Engineer: The target is a DUF86 domain-containing protein from Cyanophyceae.

Target sequence: MNKKPRYPLFFLYHIKESIEAIAIHIQQGKQVFLTNRTVQMAVLRELEIIGEAANKLPDEFKNQYPSVPWRDITDLRNILAHHYWAIDLETVWNIIHNRDKLPDLKAQVKTCIQNLENRIDKD

Starting minibinder sequence: MKSLLERLQEYKARIGRKVTYEEFYAIMRQYSRDVAAAAAKEDPAALDGYYQFAMDNAEEYLDAFEEANA

The predicted pose of the binder on its target:
Amino acid sequence: MNKKPRYPLFFLYHIKESIEAIAIHIQQGKQVFLTNRTVQMAVLRELEIIGEAANKLPDEFKNQYPSVPWRDITDLRNILAHHYWAIDLETVWNIIHNRDKLPDLKAQVKTCIQNLENRIDKD
Amino acid sequence: MKSLLERLQEYKARIGRKVTYEEFYAIMRQYSRDVAAAAAKEDPAALDGYYQFAMDNAEEYLDAFEEANA
């Protein structure tokens, strides 16, 4: 299947924007996240968006970046498919806040975006 | 309503240069929201799905971006 050269870029921007939205949603800290249902649902929805966008990325693109944990990321699309009352909010907080989790993914996604934009703009 | 292509063409004419991908992305997001709002007149839940609609139509939206910058 022929895909547009910017096809992966479309989904990478969705991922980056959703990570940035999560950062805004949790600005008031962990205790607000653990007790505010509106903040919780906004964060969980953004994680689902990240997983779905990663799922839409072509496999040949993902194979070029094997250090990115694509399977773990695509599994995020199922976070709301489980019963809401079973979601471990402490685990979610660790995913969205700890530097080696979601913030590291943001850095990796920004690198992917930069590399793609440089390749496409060269043409 | 104006199509995504028309919006991109009008913006390009206004700024006098090619539309960047960041500008396309912002314009595309607003277009998707407007499409969802029009659909929401019959189904209020449609507003919640506008991002999924954009992802499902990525190739069509990218076609518009490339055509506007051609």

Analyst: All structures and effects of edits here are inferred from computational predictions rather than measured.

Engineer: What happens with D to L at binder position 48, together with Y to F at position 51?

Analyst: Computed binding goes down, so the start remains the running best. D48 has a salt bridge and a backbone hydrogen bond with target R45, while Y51 rests against target I49. The variant cannot be placed reliably on the target, so its contacts are unknown and neither edit can be singled out.

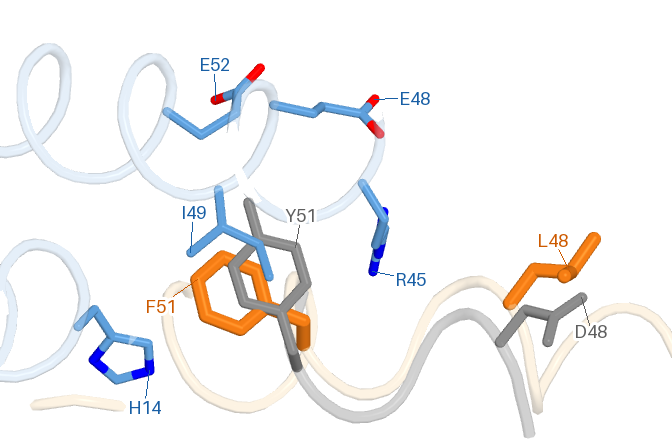
D to L at position 48 and Y to F at position 51 near target R45 and I49, with old side chains gray, new ones orange and target residues blue. The close-ups each come from a single predicted structure, whose polar contacts are dashed; the text follows the consensus of the predictions, so the two can differ.

Engineer: And Y to W at position 51 alone?

Analyst: Predicted affinity is essentially unchanged. The larger ring keeps target I49 and also reaches E52, without evident benefit. The running best keeps Y51.

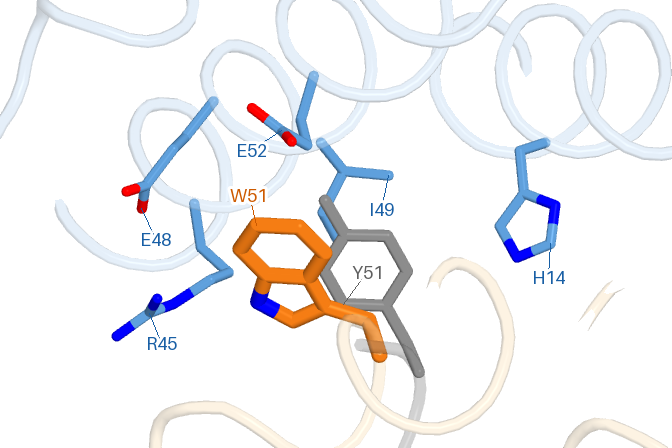
Y to W at position 51, near target I49 and E52.

Engineer: What about Y to F at position 25?

Analyst: That is predicted to strengthen binding, and it becomes the running best. On the binder's second helix, Y25 lies against target Y13, H14 and E17 and hydrogen-bonds to H14. Phenylalanine gives up that bond, keeps those neighbours and adds target F10. The extra aromatic packing may outweigh the lost bond.

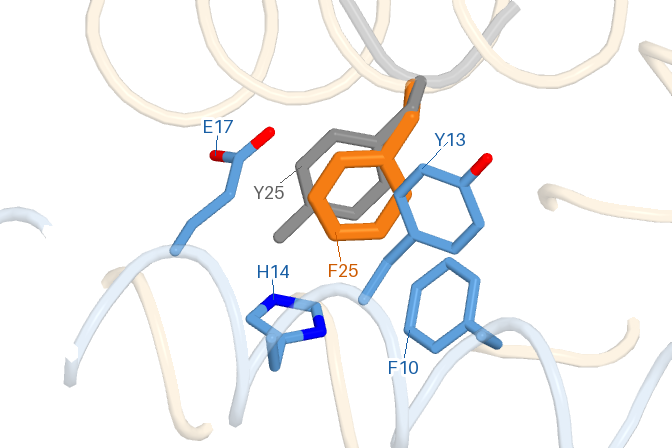
Y to F at position 25, beside target F10, Y13, H14 and E17.

Engineer: How does Y to F at position 21 fare?

Analyst: Computed binding goes up, and F21 is carried forward. Y21 touches target R6, L9 and Y13 and hydrogen-bonds to the F10 backbone. F21 packs against all of these, F10 included, although binder E66 loses its salt bridge to target K4. This largely nonpolar patch seems to suit a ring without a hydroxyl.

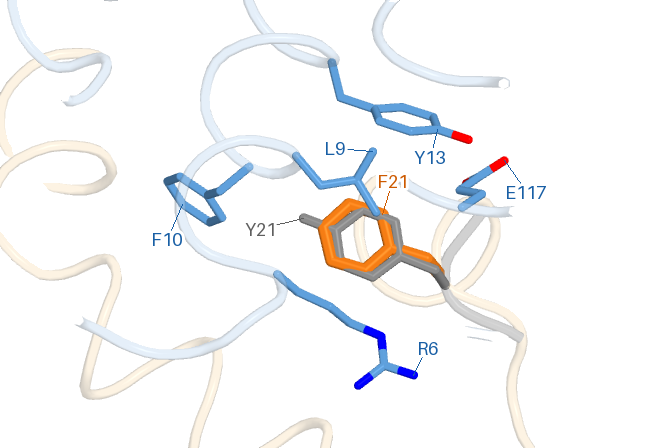
Y to F at position 21, among target R6, L9, F10 and Y13.

Engineer: What comes of F to Y at position 25 with Y to W at position 51?

Analyst: Predicted affinity holds steady, and neither edit is kept. Y25 regains the hydrogen bond to target H14 and loses F10. In the running best, Y51 hydrogen-bonds to target R45 and E48; W51 drops those bonds but stays against R45 and I49. Since phenylalanine was favored at 25 earlier, tryptophan may be offsetting a loss there.

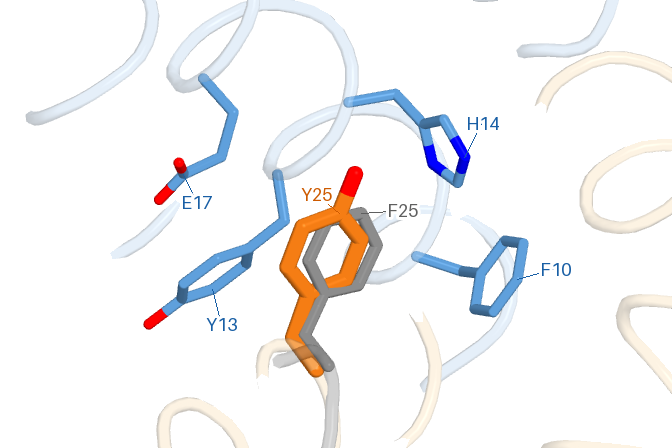
F to Y at position 25, beside target F10, Y13, H14 and E17.

Engineer: And F to E at position 21?

Analyst: Predicted affinity decreases sharply, so F21 stays. Glutamate forms a salt bridge with target R6 but abandons the ring's packing on L9, F10 and Y13. It also brings negative charge near target E117 and D121, and binder F25 loses target H14 and E17. Lost packing and repulsion probably both contribute.

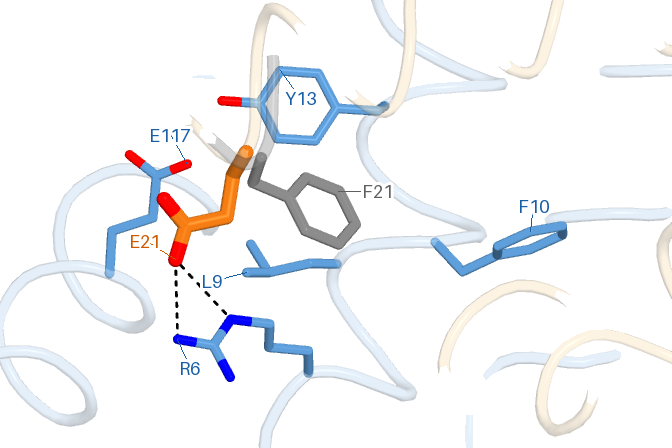
F to E at position 21, near target R6, Y13 and E117.

Engineer: What about F to V at position 21?

Analyst: Computed binding falls far below the running best. Valine reaches only target Y13, losing R6, L9 and F10, and binder F24 comes away from target F10 too. Being nonpolar is apparently insufficient here without the ring's size.

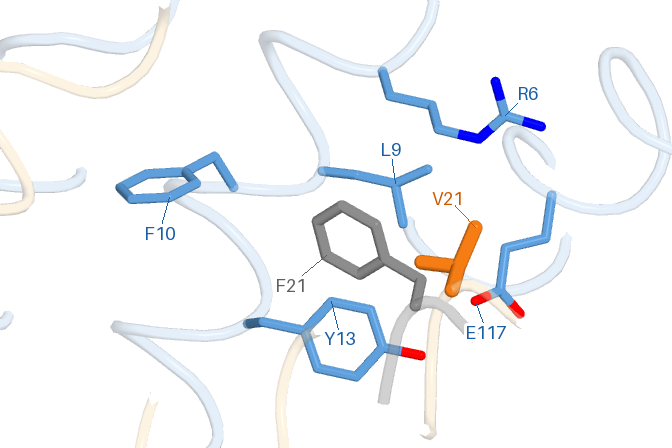
F to V at position 21, among target R6, L9, F10 and Y13.

Engineer: How about R to M at position 29 plus Y to W at position 51?

Analyst: Predicted affinity increases, and both edits enter the running best. Position 29 trades a salt bridge with target E17 for packing against H14. W51 loses tyrosine's hydrogen bonds but lies across target E48, I49 and E52. Binder M55 also gains target I49, while binder D48 and E66 form salt bridges with target R45 and R6, respectively. Broader packing may explain the gain. W51 alone made no difference in the start, but M29 has no separate test, so the credit belongs to the pair.

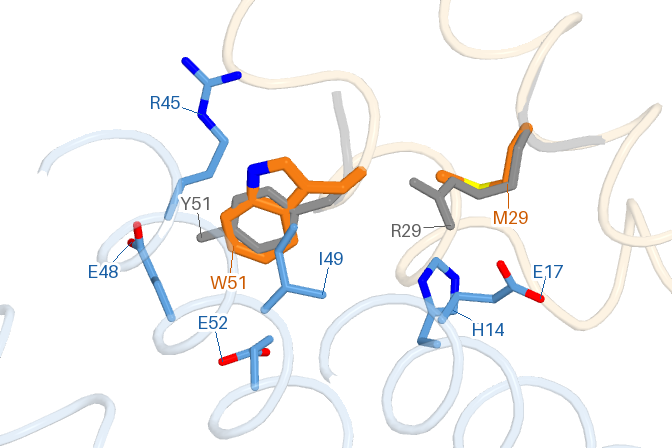
R to M at position 29 and Y to W at position 51, with target H14, E17, E48, I49 and E52.

Engineer: What follows from F to M at position 25 and E to H at position 59?

Analyst: Computed binding stays about level, leaving the running best as it is. M25 keeps target Y13 and gains F10 but releases H14 and E17, while binder M29 picks up that glutamate. H59 loses a salt bridge to target K3, keeps Y7 and adds N2 and K4. These exchanges may roughly cancel.

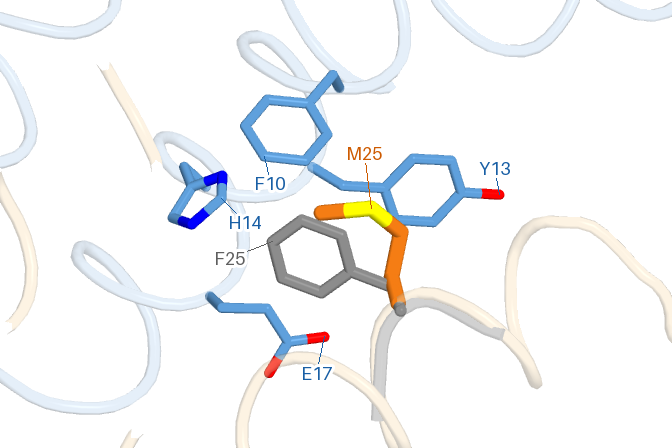
F to M at position 25, beside target F10, Y13, H14 and E17.

Engineer: And W to L at position 51 with A to Q at position 58?

Analyst: The pair is predicted to weaken binding greatly and is dropped. Leucine retains target I49 but misses E48 and E52, and binder M55 loses target I49. Glutamine keeps alanine's contacts with target F10 and F11 but loses Y7. Reduced coverage at 51, or a larger polar group among those rings, could be responsible.

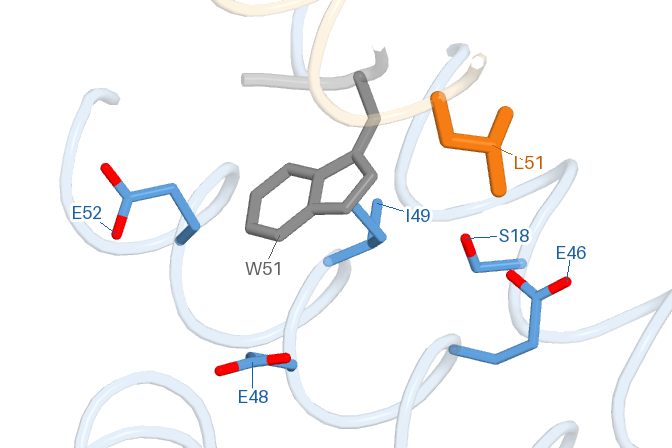
W to L at position 51, near target E48, I49 and E52.

Engineer: What does A to F at position 58 do alone?

Analyst: Computed binding goes down steeply, so A58 stays. Both side chains touch target Y7, F10 and F11, so those contacts don't explain it. Elsewhere, binder L62 loses target Y7, and salt bridges to target R45 and K3 disappear. Alanine's small size may let the binder's third helix sit close.

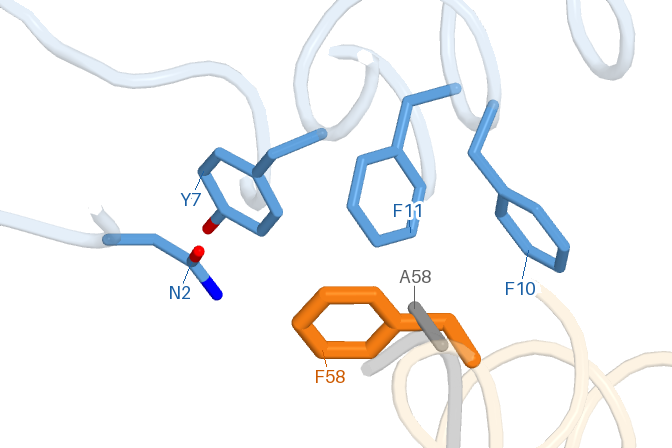
A to F at position 58, beside target Y7, F10 and F11.

Engineer: What about A to E at position 38?

Analyst: There is no appreciable change in predicted affinity, and the edit is not kept. Neither residue makes lasting contact with the target from this spot on the second helix.

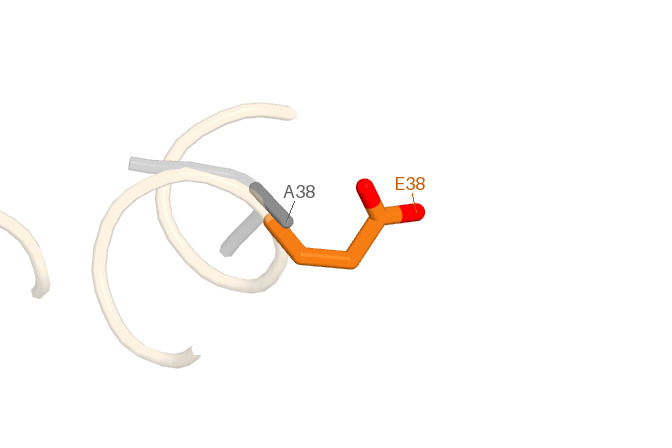
A to E at position 38, with no target residue near enough to show.

Engineer: And A to E at position 38 combined with Y to F at position 61?

Analyst: This variant is predicted to strengthen binding, and both edits join the running best. Because E38 alone was neutral, F61 is the likely cause. Either ring packs against target F10, and salt bridges to target K56 and K3 are lost, so the contacts offer no clear explanation. Removing a hydroxyl beside a nonpolar ring may help.

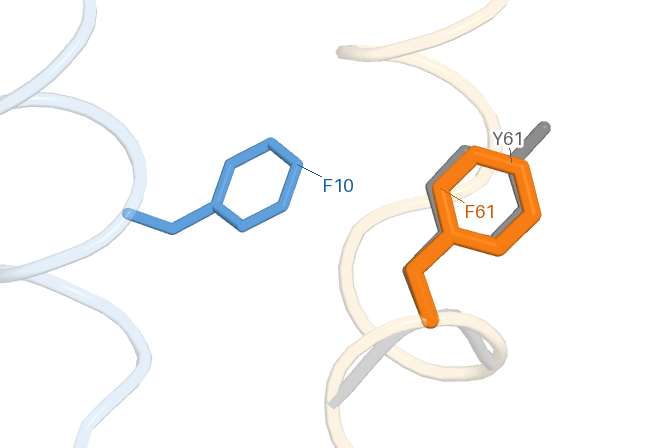
Y to F at position 61, beside target F10.

Engineer: How do F to Y at position 21 and M to H at position 29 fare?

Analyst: Predicted affinity decreases by a wide margin, and neither is kept. Y21 retains the ring's neighbours and adds hydrogen bonds to the backbone of target R6 and F10. H29 only grazes target H14 and E17, where methionine packed against H14. The third helix's contacts around target K4 and R6 also rearrange. The result fits the earlier preference for F21, though either edit could contribute.

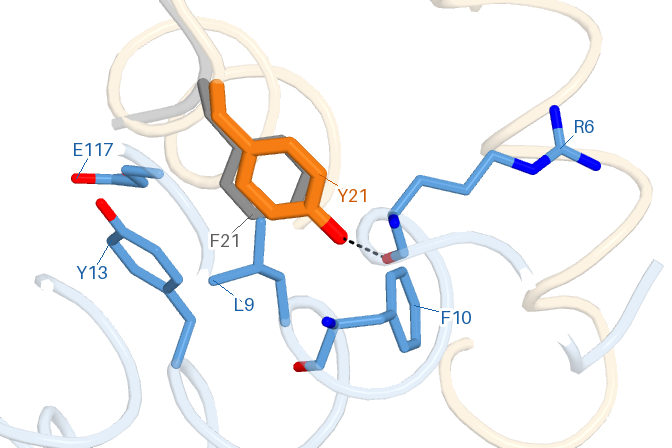
F to Y at position 21, among target R6, L9, F10 and Y13.

Engineer: What about F to T at position 25?

Analyst: Computed binding drops heavily, so F25 remains. Threonine touches target Y13 but loses H14 and E17. It is probably too short and polar to cover this surface as the rings or methionine do.

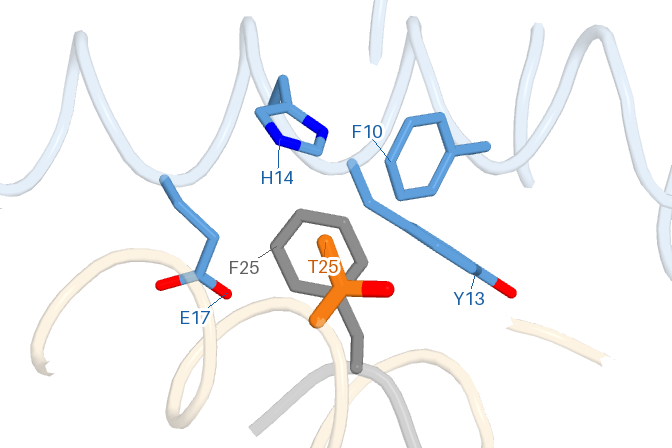
F to T at position 25, beside target Y13, H14 and E17.

Engineer: And E to Y at position 59 with L to Q at position 62?

Analyst: Together they are predicted to weaken binding, and the running best stands. Y59 keeps target K4 but loses Y7. Q62 gains a hydrogen bond to the target's Y7 backbone but gives up leucine's contact with F10. Lost packing on either ring could account for the decline.

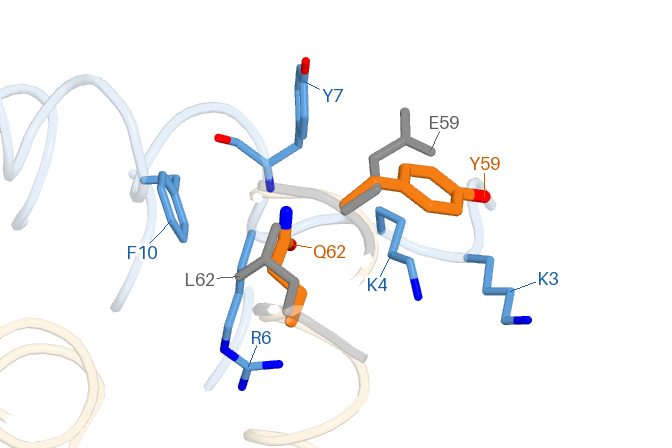
E to Y at position 59 and L to Q at position 62, near target K4, R6, Y7 and F10.

Engineer: Which design is best overall?

Analyst: The one carrying F21, F25, M29, E38, W51 and F61. Its computed binding is far above the start's, and its interface is confidently predicted.

Final sequence: MKSLLERLQEYKARIGRKVTFEEFFAIMMQYSRDVAAEAAKEDPAALDGYWQFAMDNAEEFLDAFEEANA

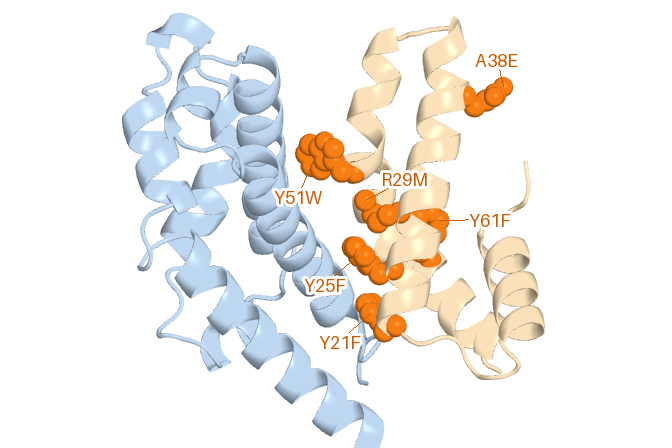
The final complex, with the target pale blue, the binder pale orange and side chains that differ from the start as orange spheres.

Engineer: What does this target want from a binder?

Analyst: The predictions favor nonpolar packing around target F10, Y13 and H14. Binder F21, F24, M28, A58, F61 and L62 surround target F10, while binder F25 and M29 cover target H14. Phenylalanine is preferred over tyrosine at 21 and probably 61, position 25 suits a large hydrophobic side chain, and 58 suits a small one. Binder W51, favored together with M29, joins M55 over target I49 and E52, and binder D63 and E66 pair with target K4 and R6.

The predictions argue against negative charge at 21, short side chains at 21 or 25, and bulk at 58. A new hydrogen bond or salt bridge should not be expected to repay lost packing on this surface.